# Mutating a Minibinder Against a J Domain-Containing Protein

The target is a J domain-containing protein from Gammaproteobacteria, and the chain shown may be one domain of it. The binder is an 85-residue minibinder.

Target sequence: MPDTIQQIRLPLDTPADHELHVASRALRDRLAHALAIEYDWRYHDGPEWAARYWQAVGDLSPDATQASGALHTLLARKDWPRLTKAETDDVRTIFRSLLVLVHPEVAPDGYLKIGDGLWQRIVRAFRGGDRSALVTAWSETRTLIRMARWPADRLSLQREHARLARACDAADRRLETMAQSFPFNMRDKLADPAWLARQRVANTQNMRRAGADNDRAAVVS

Starting binder sequence: MTEEEYHRPEPLTKKEKKQLKKFVKELKKELKKKRSFITPPLASSIEQLIEFLEEILADGEASYAVLEAVAKISRQFIKILKNAS

Computed backbone of the complex, before any changes:
């Protein structure tokens, strides 16, 4: 369980700006939550649903089906080698803890000096299920947070709040678009036995036509 | 080459970077041109390949196994797109 990783507390501003700081912290948490869903969808749930689609439903083109299957096999092989459910949950928890602190959209613009490639290394570790690399990134992040300077004056706090509000809206719009796009828009159909049965019939008819066309082409050649 | 070497990530050479950028450019061009002639799931697969190629370029490293696979798949999709009508 990731409860062995200490949470890093962000410094509080002056009492006069407390309410704005609290509102901004709430926006930062909302943004991090939306981004975490986006990363889960992009690197884990999406590829899994797409693979289910291609296994259950073919395409009229055998070449397209083969190429898509090879791609999704390749993408799945990069993700999370033989982790248990508990280890998978642990990797997700560490990643989400890092995201709330150092994701480029979450971290305060101009106030936290994130080294080049830190976020890219965190994403790579997440994609590979590499807990050790995530723990190492956590240690680096603690150092950055301790050295961070935060917006302290009212104007800077207002700018940060407005930035976070816009980022939340943009993230929500991206999630909505993803939900309406392949493969997430197919989840209800993939759970519908009648729809799946219709696709099996169509695939069988397409394979018979393709076989007949191939037989005819072989005779002519 | 050993199985271990084949799967070990290595920094991308200049030639490998150039080839990956060429695949990204060609895939984007053909996808834009042919989107109305292919199914949405196929378009989604091609978009995911483009994103994966861009991630490899950003990481700056990949194994021979990954590079061989993405090159093969990229060529397959480009051929499929060029033949779509």
């Amino acid at each position: 369980m990731p409860d062995t990783i200490q949470q890093i507390r962000l410094p509080l501003d002056t009492p006069a700006d407390h309410e704005l700081h609290v509102a901004s912290r709430a926006l930062r948490d909302r943004l991090a939550h939306a981004l975490a869903i986006e990363y889960d969808w992009r690197y884990h749930d999406g590829p899994e649903w797409a693979a289910r689609y291609w296994q259950a439903v073919g395409d009229l083109s055998p070449d397209a089906t083969q190429a898509s299957g090879a791609l999704h096999t390749l993408l799945a092989r990069k993700d999370w080698p033989r982790l248990t459910k508990a280890e998978t949950d642990d990797v997700r928890t560490i990643f989400r803890s890092l995201l709330v602190l150092v994701h480029p959209e979450v971290a305060p613009d101009g106030y936290l000096k994130i080294g080049d490639g830190l976020w890219q290394r965190i994403v790579r570790a997440f994609r590979g299920g590499d807990r050790s690399a995530l723990v190492t990134a956590w240690s680096e992040t603690r150092t950055l947070i301790r050295m961070a300077r935060w917006p302290a004056d009212r104007l800077s706090l207002q700018r940060e709040h407005a930035r976070l509000a816009r980022a939340c809206d943009a993230a929500d719009r991206r999630l909505e678009t993803m939900a309406q796009s392949f493969p997430f828009n197919m989840r209800d159909k993939l759970a519908d036995p009648a729809w799946l049965a219709r696709q099996r019939v169509a695939n069988t008819q397409n394979m018979r036509r393709a076989g007949a066309d191939n037989d005819r082409a072989a005779v002519v050649s | 080459m050993t199985e271990e070497e084949y799967h070990r990530p290595e920094p991308l050479t200049k030639k490998e970077k150039k080839q990956l950028k060429k695949f990204v450019k060609e895939l984007k061009k053909e996808l834009k041109k042919k989107r109305s002639f292919i199914t949405p799931p196929l378009a989604s697969s091609i978009e995911q390949l483009i994103e994966f190629l861009e991630e490899i370029l950003a990481d700056g490293e990949a194994s021979y196994a990954v590079l061989e696979a993405v090159a093969k798949i990229s060529r397959q999709f480009i051929k499929i797109l060029k033949n779509a009508s």

The site on the target is mostly helical. It offers aromatic residues (Tyr53, Trp54), a greasy stretch (Ala64, Ala67, Ala70, Leu71, Leu74, Leu75), polar Ser68 and His72, and positively charged Arg124 and Arg127. Phe182 joins from a loop. The binder meets this surface mainly with its helices 3 and 4.

Each trial applies its mutations to the reference, the best design so far. Structures and the direction of every binding change are computed predictions; no measurement has confirmed them.

## Trial 1: L49W + A58N + D59W

The predicted affinity of the L49W + A58N + D59W variant, set against the reference, comes out far behind, so the reference stays. In the reference, the binder's helix 3 places Leu49 on the target's Leu71 and Asp59 in a salt bridge with Arg124, while Ala58 has no steady contact. The model finds no trustworthy placement for the variant. One likely factor is that tryptophan, being uncharged, cannot replace the salt bridge of Asp59.

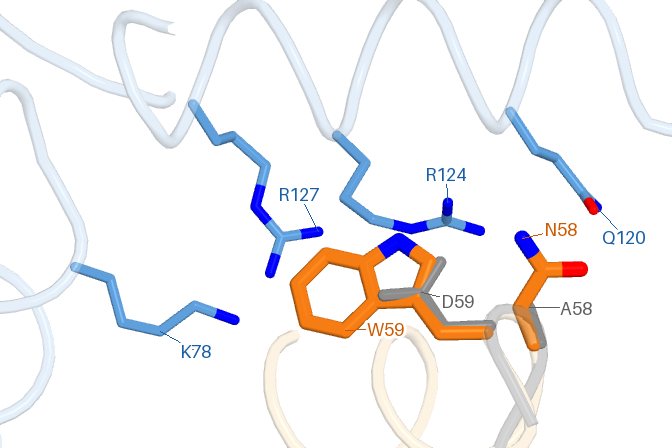
Binder mutations D59W and A58N laid onto the earlier pose, near the target's Lys78, Gln120, Arg124 and Arg127 (old side chains gray, new ones orange, target residues blue). Dashes in these pictures mark polar contacts in a single prediction; the text goes by what most predictions agree on, which may be fewer bonds.

## Trial 2: P9Q + P41Q + E61Y

The predicted effect of P9Q + P41Q + E61Y on binding is positive, and this variant becomes the reference. In the binder's loops, Pro9 and Glu61 had no steady contact. Gln9 now hydrogen-bonds to the backbone of the target's Arg124 and packs on Gly128; Tyr61 packs on Arg124, and its backbone hydrogen-bonds to Arg127. On helix 3, Gln41 keeps Pro41's packing on Tyr53, Trp54 and Phe182. The gain plausibly reflects the new loop contacts, though the three mutations are not separated.

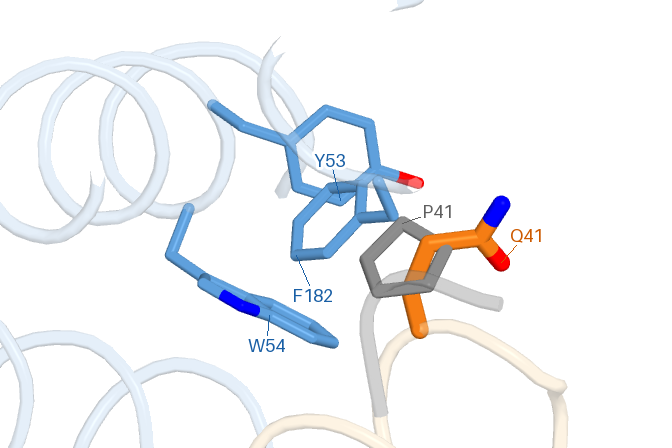
Binder mutation P41Q beside the target's Tyr53, Trp54 and Phe182.

## Trial 3: Q41N + V66R + F77V

The binder bearing Q41N + V66R + F77V is predicted to stick to the target worse than the reference, which stays. Asn41 still packs on the target's Tyr53, Trp54 and Phe182 and adds a hydrogen bond to Tyr53. On helix 4, Arg66 gains a salt bridge with Asp79 and a hydrogen bond to the backbone of Arg127. Phe77, however, had packed on Ala67, Ser68 and Leu71, and the smaller Val77 only grazes Ala67. That lost packing may outweigh the polar gains.

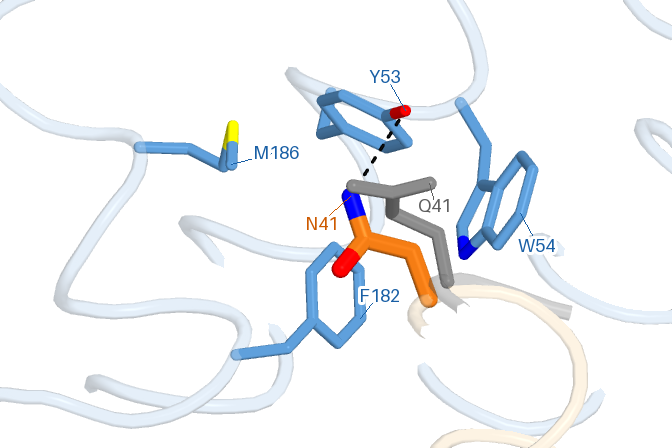
Binder mutation Q41N beside the target's Tyr53, Trp54, Phe182 and Met186.

## Trial 4: E3D + F52K + I80L

The E3D + F52K + I80L variant is expected to bind with far lower affinity than the reference, which is kept. Asp3, on helix 1, holds its salt bridge with the target's Arg82, and Leu80, on helix 4, still packs on Asp63 and Ala64. The clearest change is on helix 3: Phe52 packed on Leu74 and Leu75, whereas Lys52 keeps only Leu75. It gains a salt bridge with Asp79 but sits near the like charge of Arg127. A charged side chain probably suits this greasy patch poorly.

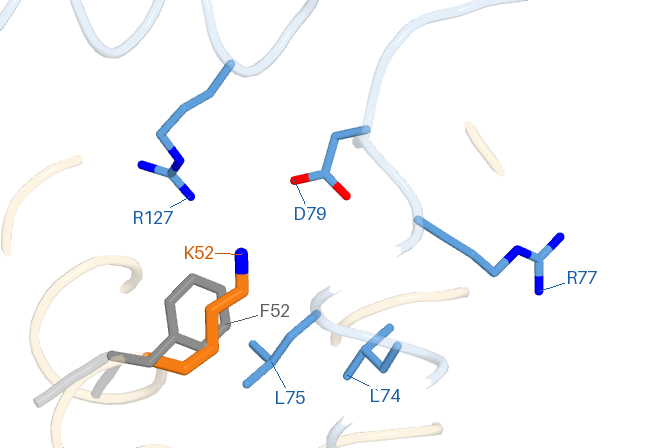
Binder mutation F52K near the target's Leu74, Leu75, Arg77, Asp79 and Arg127.

## Trial 5: L49W + D59A + I73W

The predicted effect of L49W + D59A + I73W on binding is strongly negative, and the reference stays. Leu49 had packed on the target's Leu71, Ile73 on Ala70 and Leu71, and Asp59 had formed salt bridges with Arg124 and Arg127. No reliable placement emerges for the variant. Alanine has no charge with which to hold the arginines, which may be part of the cause.

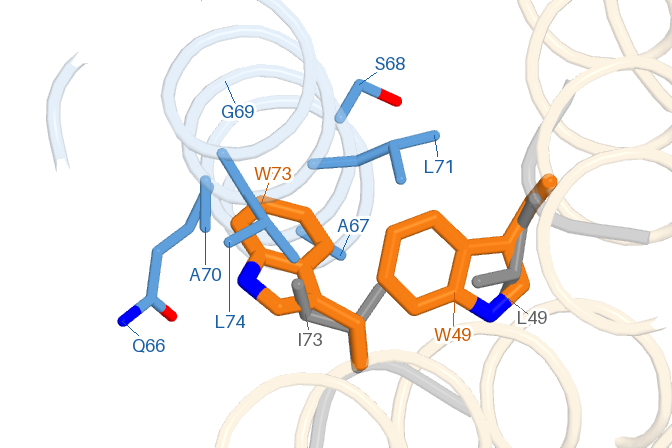
Binder mutations I73W and L49W laid onto the earlier pose, near the target's Gln66, Ala67, Ser68, Gly69, Ala70, Leu71 and Leu74.

## Trial 6: Q41R + L49F + D59S

The binder bearing Q41R + L49F + D59S is predicted to stick to the target much worse than the reference, which is retained. The pose shifts. Arg41 still packs on the target's Tyr53 and Trp54 but leaves Phe182, and Phe49 still packs on Leu71. Ser59 has no steady contact where Asp59 had bridged Arg124 and Arg127. Losing that negative charge is a plausible contributor.

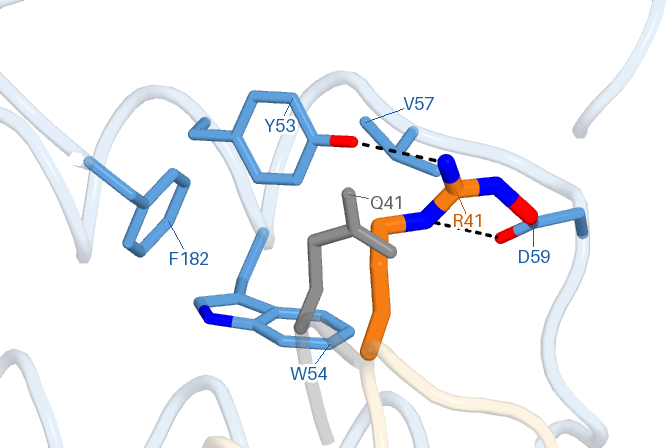
Binder mutation Q41R near the target's Tyr53, Trp54, Val57, Asp59 and Phe182.

## Trial 7: E3Q + Q41F + Q76N

The predicted affinity of the E3Q + Q41F + Q76N variant falls far behind that of the reference, which stays. Phe41 keeps the packing on the target's Tyr53, Trp54 and Phe182. Elsewhere contacts thin out: Gln3 merely grazes Arg82, and the shorter Asn76, on helix 4, hardly meets Ala67. Neutral Gln3 cannot keep the salt bridge Glu3 made with Arg82, but that alone may not explain so large a drop.

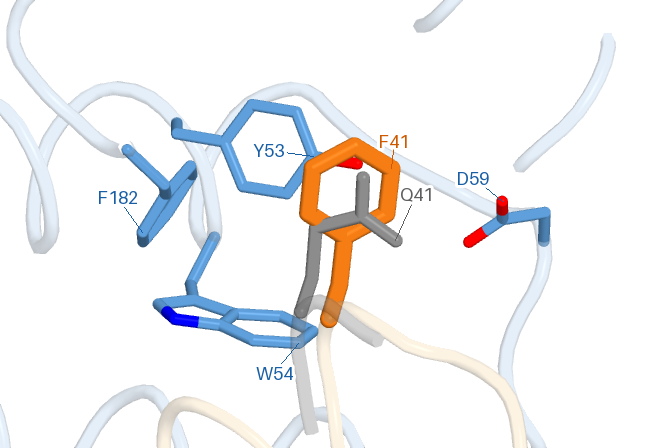
Binder mutation Q41F near the target's Tyr53, Trp54, Asp59 and Phe182.

## Trial 8: T39S + L42I + S45F

The predicted effect of T39S + L42I + S45F on binding is strongly negative, so the reference stands. Ser39, in a loop, makes only slight contact with the target's Leu60. On helix 3, Ile42 packs on Leu60 as well as Ala64, and Phe45 packs on Trp54, Ser68, His72 and Phe182. Ser45 had hydrogen-bonded to Trp54 and His72, which the nonpolar phenylalanine side chain cannot do. Given the added packing, the contacts explain the size of the loss only in part.

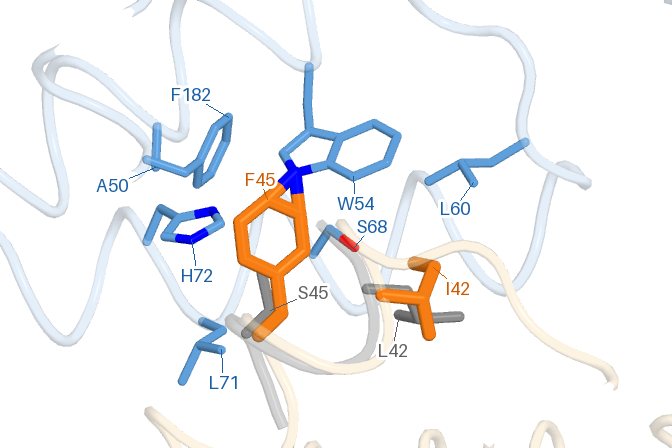
Binder mutations S45F and L42I near the target's Ala50, Trp54, Leu60, Ser68, Leu71, His72 and Phe182.

## Trial 9: P11E + L42A + Q48H

The binder bearing P11E + L42A + Q48H is predicted to stick to the target better than the reference, and it becomes the new one. Residue 11, in a loop, has no steady contact before or after. On helix 3, Ala42 gives up Leu42's packing on the target's Ala64. Gln48 had packed on His72; His48 hydrogen-bonds to His72 and packs on Phe182. Histidine, both polar and aromatic, seems suited to that pair, although its share of the gain is not isolated.

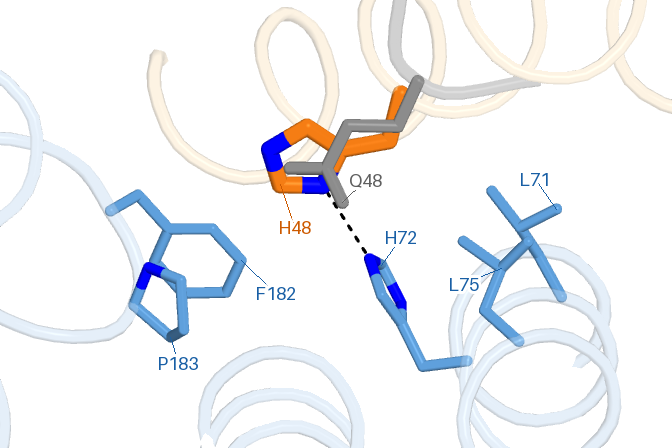
Binder mutation Q48H near the target's Leu71, His72, Leu75, Phe182 and Pro183.

## Trial 10: S44Y + A69R + I80V

The S44Y + A69R + I80V variant is predicted to match the reference in affinity, more or less, and the reference is kept. The binder adopts a different pose. Tyr44 loses Ser44's contact with the target's Phe182, Arg69 leaves Leu74 for Ala51, Trp54 and Gln55, with a hydrogen bond to Gln55, and Val80 packs on Ala210 instead of Asp63 and Ala64. With the whole pose altered, the result says little about any single position.

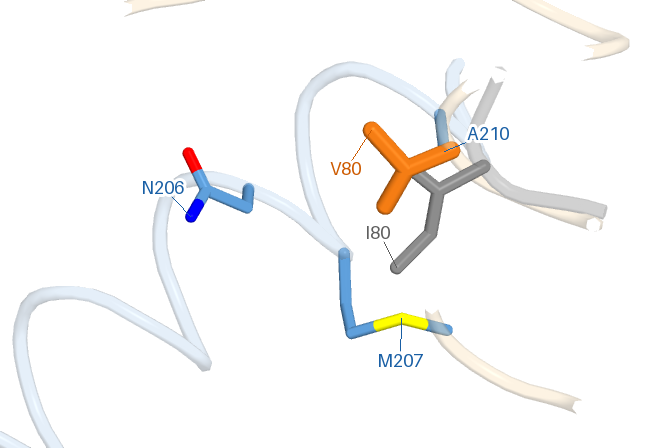
Binder mutation I80V, with the old binder laid onto the new pose, near the target's Asn206, Met207 and Ala210.

## Trial 11: H7K + S44G + H48L

The predicted effect of H7K + S44G + H48L on binding is negative, and the reference stays. On helix 1, His7 had packed on the target's Pro81, while Lys7 just brushes Asp79. Gly44 barely meets Phe182. Leu48 packs on Leu75 and Phe184 but loses the hydrogen bond to His72, as a nonpolar side chain must. That loss may contribute.

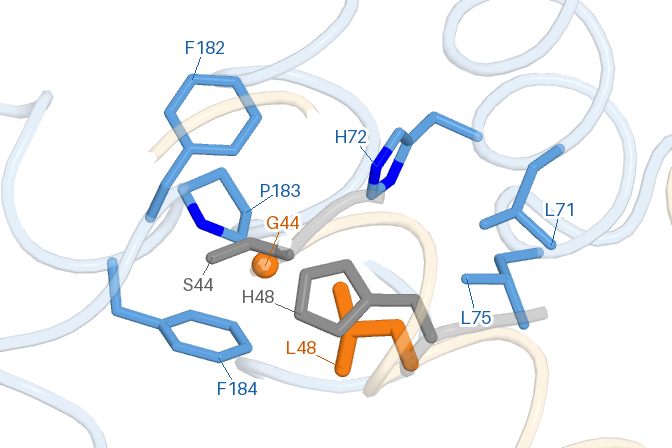
Binder mutations H48L and S44G near the target's Leu71, His72, Leu75, Phe182, Pro183 and Phe184.

## Trial 12: E55M + A58H + F77R

The binder bearing E55M + A58H + F77R is predicted to stick to the target about as well as the reference, which is kept. The pose again differs. Met55 loses Glu55's hydrogen bond to, and packing on, the target's Tyr43, and His58 finds no steady contact. Arg77 swaps Phe77's packing on Ala67 and Ser68 for hydrogen bonds to Asn203 and the backbone of Val57. These new polar contacts may offset the losses.

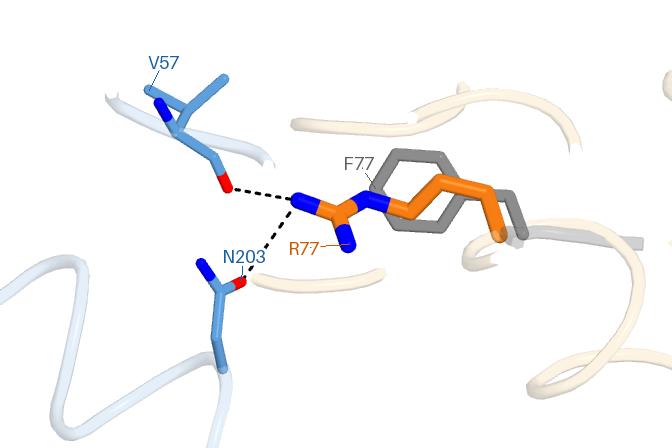
Binder mutation F77R, with the old binder laid onto the new pose, near the target's Val57 and Asn203.

## Trial 13: Q41V + L49E + F77W

The predicted affinity of the Q41V + L49E + F77W variant comes out far behind the reference, which stays. Gln41 had packed on the target's Tyr53, Trp54 and Phe182, Leu49 on Leu71, and Phe77 on Ala67 and Ser68. The model offers no dependable pose to replace these contacts. Glu49 would bring a charge to greasy Leu71, a probable handicap.

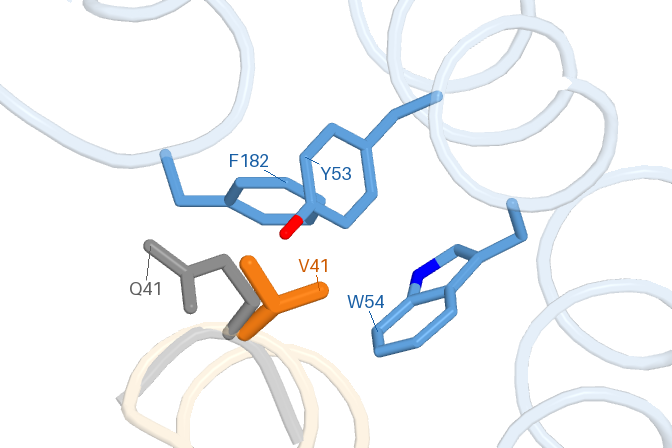
Binder mutation Q41V laid onto the earlier pose, near the target's Tyr53, Trp54 and Phe182.

## Trial 14: Q41V + S45V + Q76L

The predicted effect of Q41V + S45V + Q76L on binding is strongly negative, and the reference remains. Ser45 had hydrogen-bonded to the target's Trp54 and Ser68, and Gln76 to Gln66, while Gln41 packed on Tyr53, Trp54 and Phe182. The variant has no dependable pose. Valine and leucine side chains cannot form hydrogen bonds, which may help explain the drop.

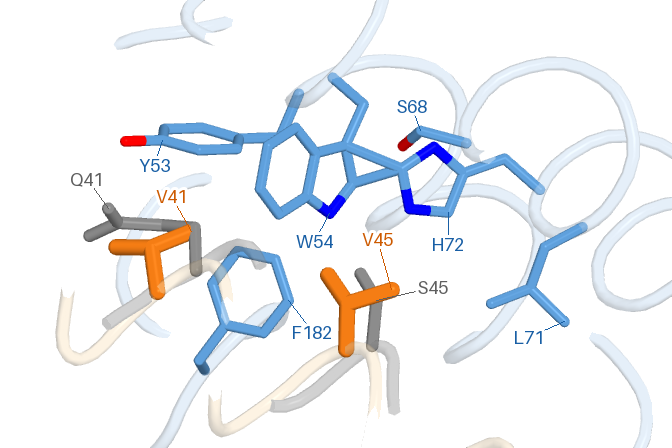
Binder mutations S45V and Q41V near the target's Tyr53, Trp54, Ser68, Leu71, His72 and Phe182.

## Trial 15: F52W + Y61P + I73K

The binder bearing F52W + Y61P + I73K is predicted to stick to the target far worse than the reference, which stays. Phe52 had packed on the target's Leu75, Tyr61 on Arg124, and Ile73 on Ala70 and Leu71. Once more, no pose can be trusted. Lys73 would set a charge against a greasy patch, a likely part of the problem.

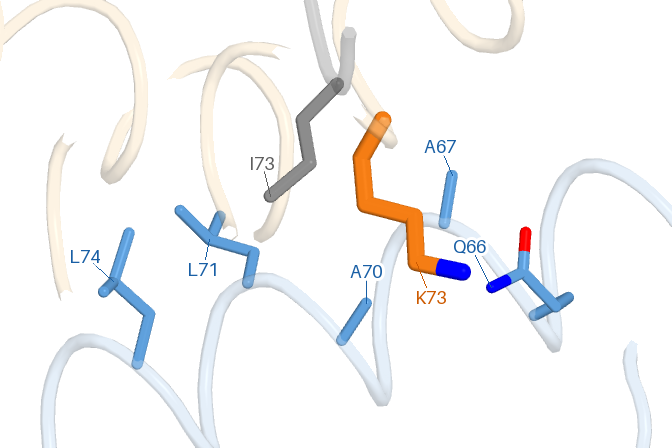
Binder mutation I73K laid onto the earlier pose, near the target's Gln66, Ala67, Ala70, Leu71 and Leu74.

## Trial 16: E4D + H7R + L49I

The predicted affinity of the E4D + H7R + L49I variant trails the reference by a wide margin, and the reference stays. The pose is different. Asp4 packs on the target's Lys85, Arg7 trades Pro81 for a salt bridge with Glu48, and Ile49 packs on Trp54 rather than Leu71. Arg7 also lies near Arg82, whose like charge may count against it.

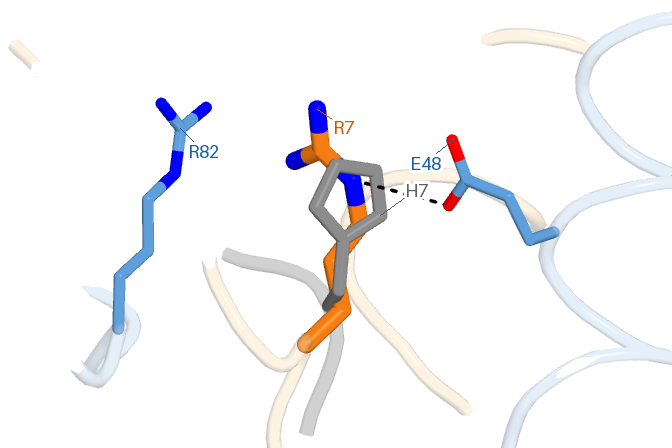
Binder mutation H7R, with the old binder laid onto the new pose, near the target's Glu48 and Arg82.

## Trial 17: S45T + L49F + D59E

The predicted effect of S45T + L49F + D59E on binding is strongly negative, and the reference is unchanged. Glu59 keeps the salt bridges with the target's Arg124 and Arg127 but loses the backbone hydrogen bonds Asp59 made to Gln120 and Arg124. Thr45 keeps its bond to Trp54 but not Ser68, and Phe49 still packs on Leu71. Hydrogen bonds from the binder's Gln9, Thr39 and His48 also vanish. All three new side chains are larger, which may disturb a close fit.

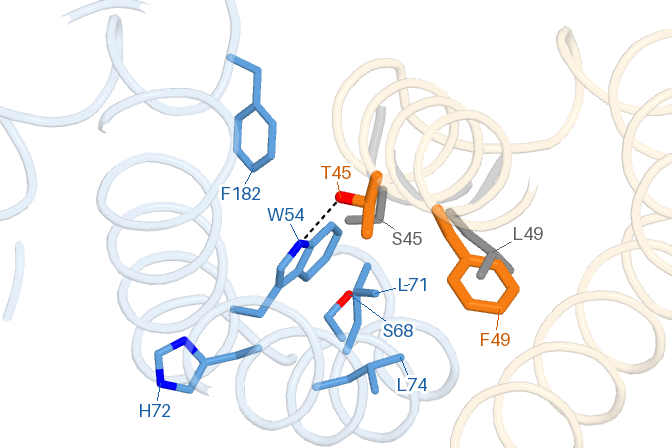
Binder mutations S45T and L49F near the target's Trp54, Ser68, Leu71, His72, Leu74 and Phe182.

## The final design

The best design is the one from Trial 9, carrying P9Q + P41Q + E61Y + P11E + L42A + Q48H. It is predicted to bind far better than the starting design, and its modelled interface is confident.

Final binder sequence: MTEEEYHRQEELTKKEKKQLKKFVKELKKELKKKRSFITPQAASSIEHLIEFLEEILADGYASYAVLEAVAKISRQFIKILKNAS

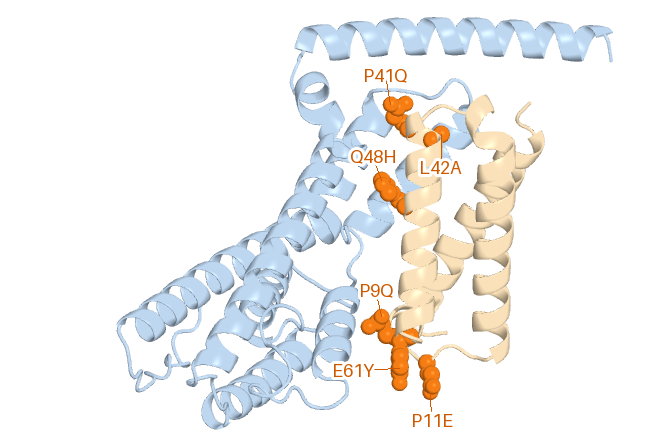
The whole final complex, with the target pale blue, the binder pale orange and the side chains that differ from the start as orange spheres.

## What this target wants from a binder

Because mutations were always tried together, these lessons are what the predictions favor, not proven rules.

On helix 3, keep Asp59 for the target's Arg124 and Arg127. Every replacement, even glutamate, appears in a variant predicted to be much weaker. Keep Leu49 against Leu71, since tryptophan, phenylalanine, glutamate and isoleucine all fare badly in company. A small polar Ser45 is favored near Trp54 and Ser68, and Phe52 near Leu75. His48 suits His72 and Phe182 better than leucine seems to. At position 41, glutamine is the favored choice beside Tyr53, Trp54 and Phe182, but contacts alone do not show why phenylalanine does poorly there.

On helix 4, a greasy, mid-sized Ile73 fits Ala70 and Leu71; both tryptophan and lysine accompany large predicted losses. Gln76 is favored beside Gln66 and Ala67. Phe77 is the safer choice, although arginine is tolerated in a different pose.

In the loops, Gln9 and Tyr61 offer useful contacts around Arg124. Above all, the predictions favor keeping the negative charge that faces the arginines and keeping charges away from the leucine-rich patch. They also warn against assuming that more packing brings a gain in predicted affinity.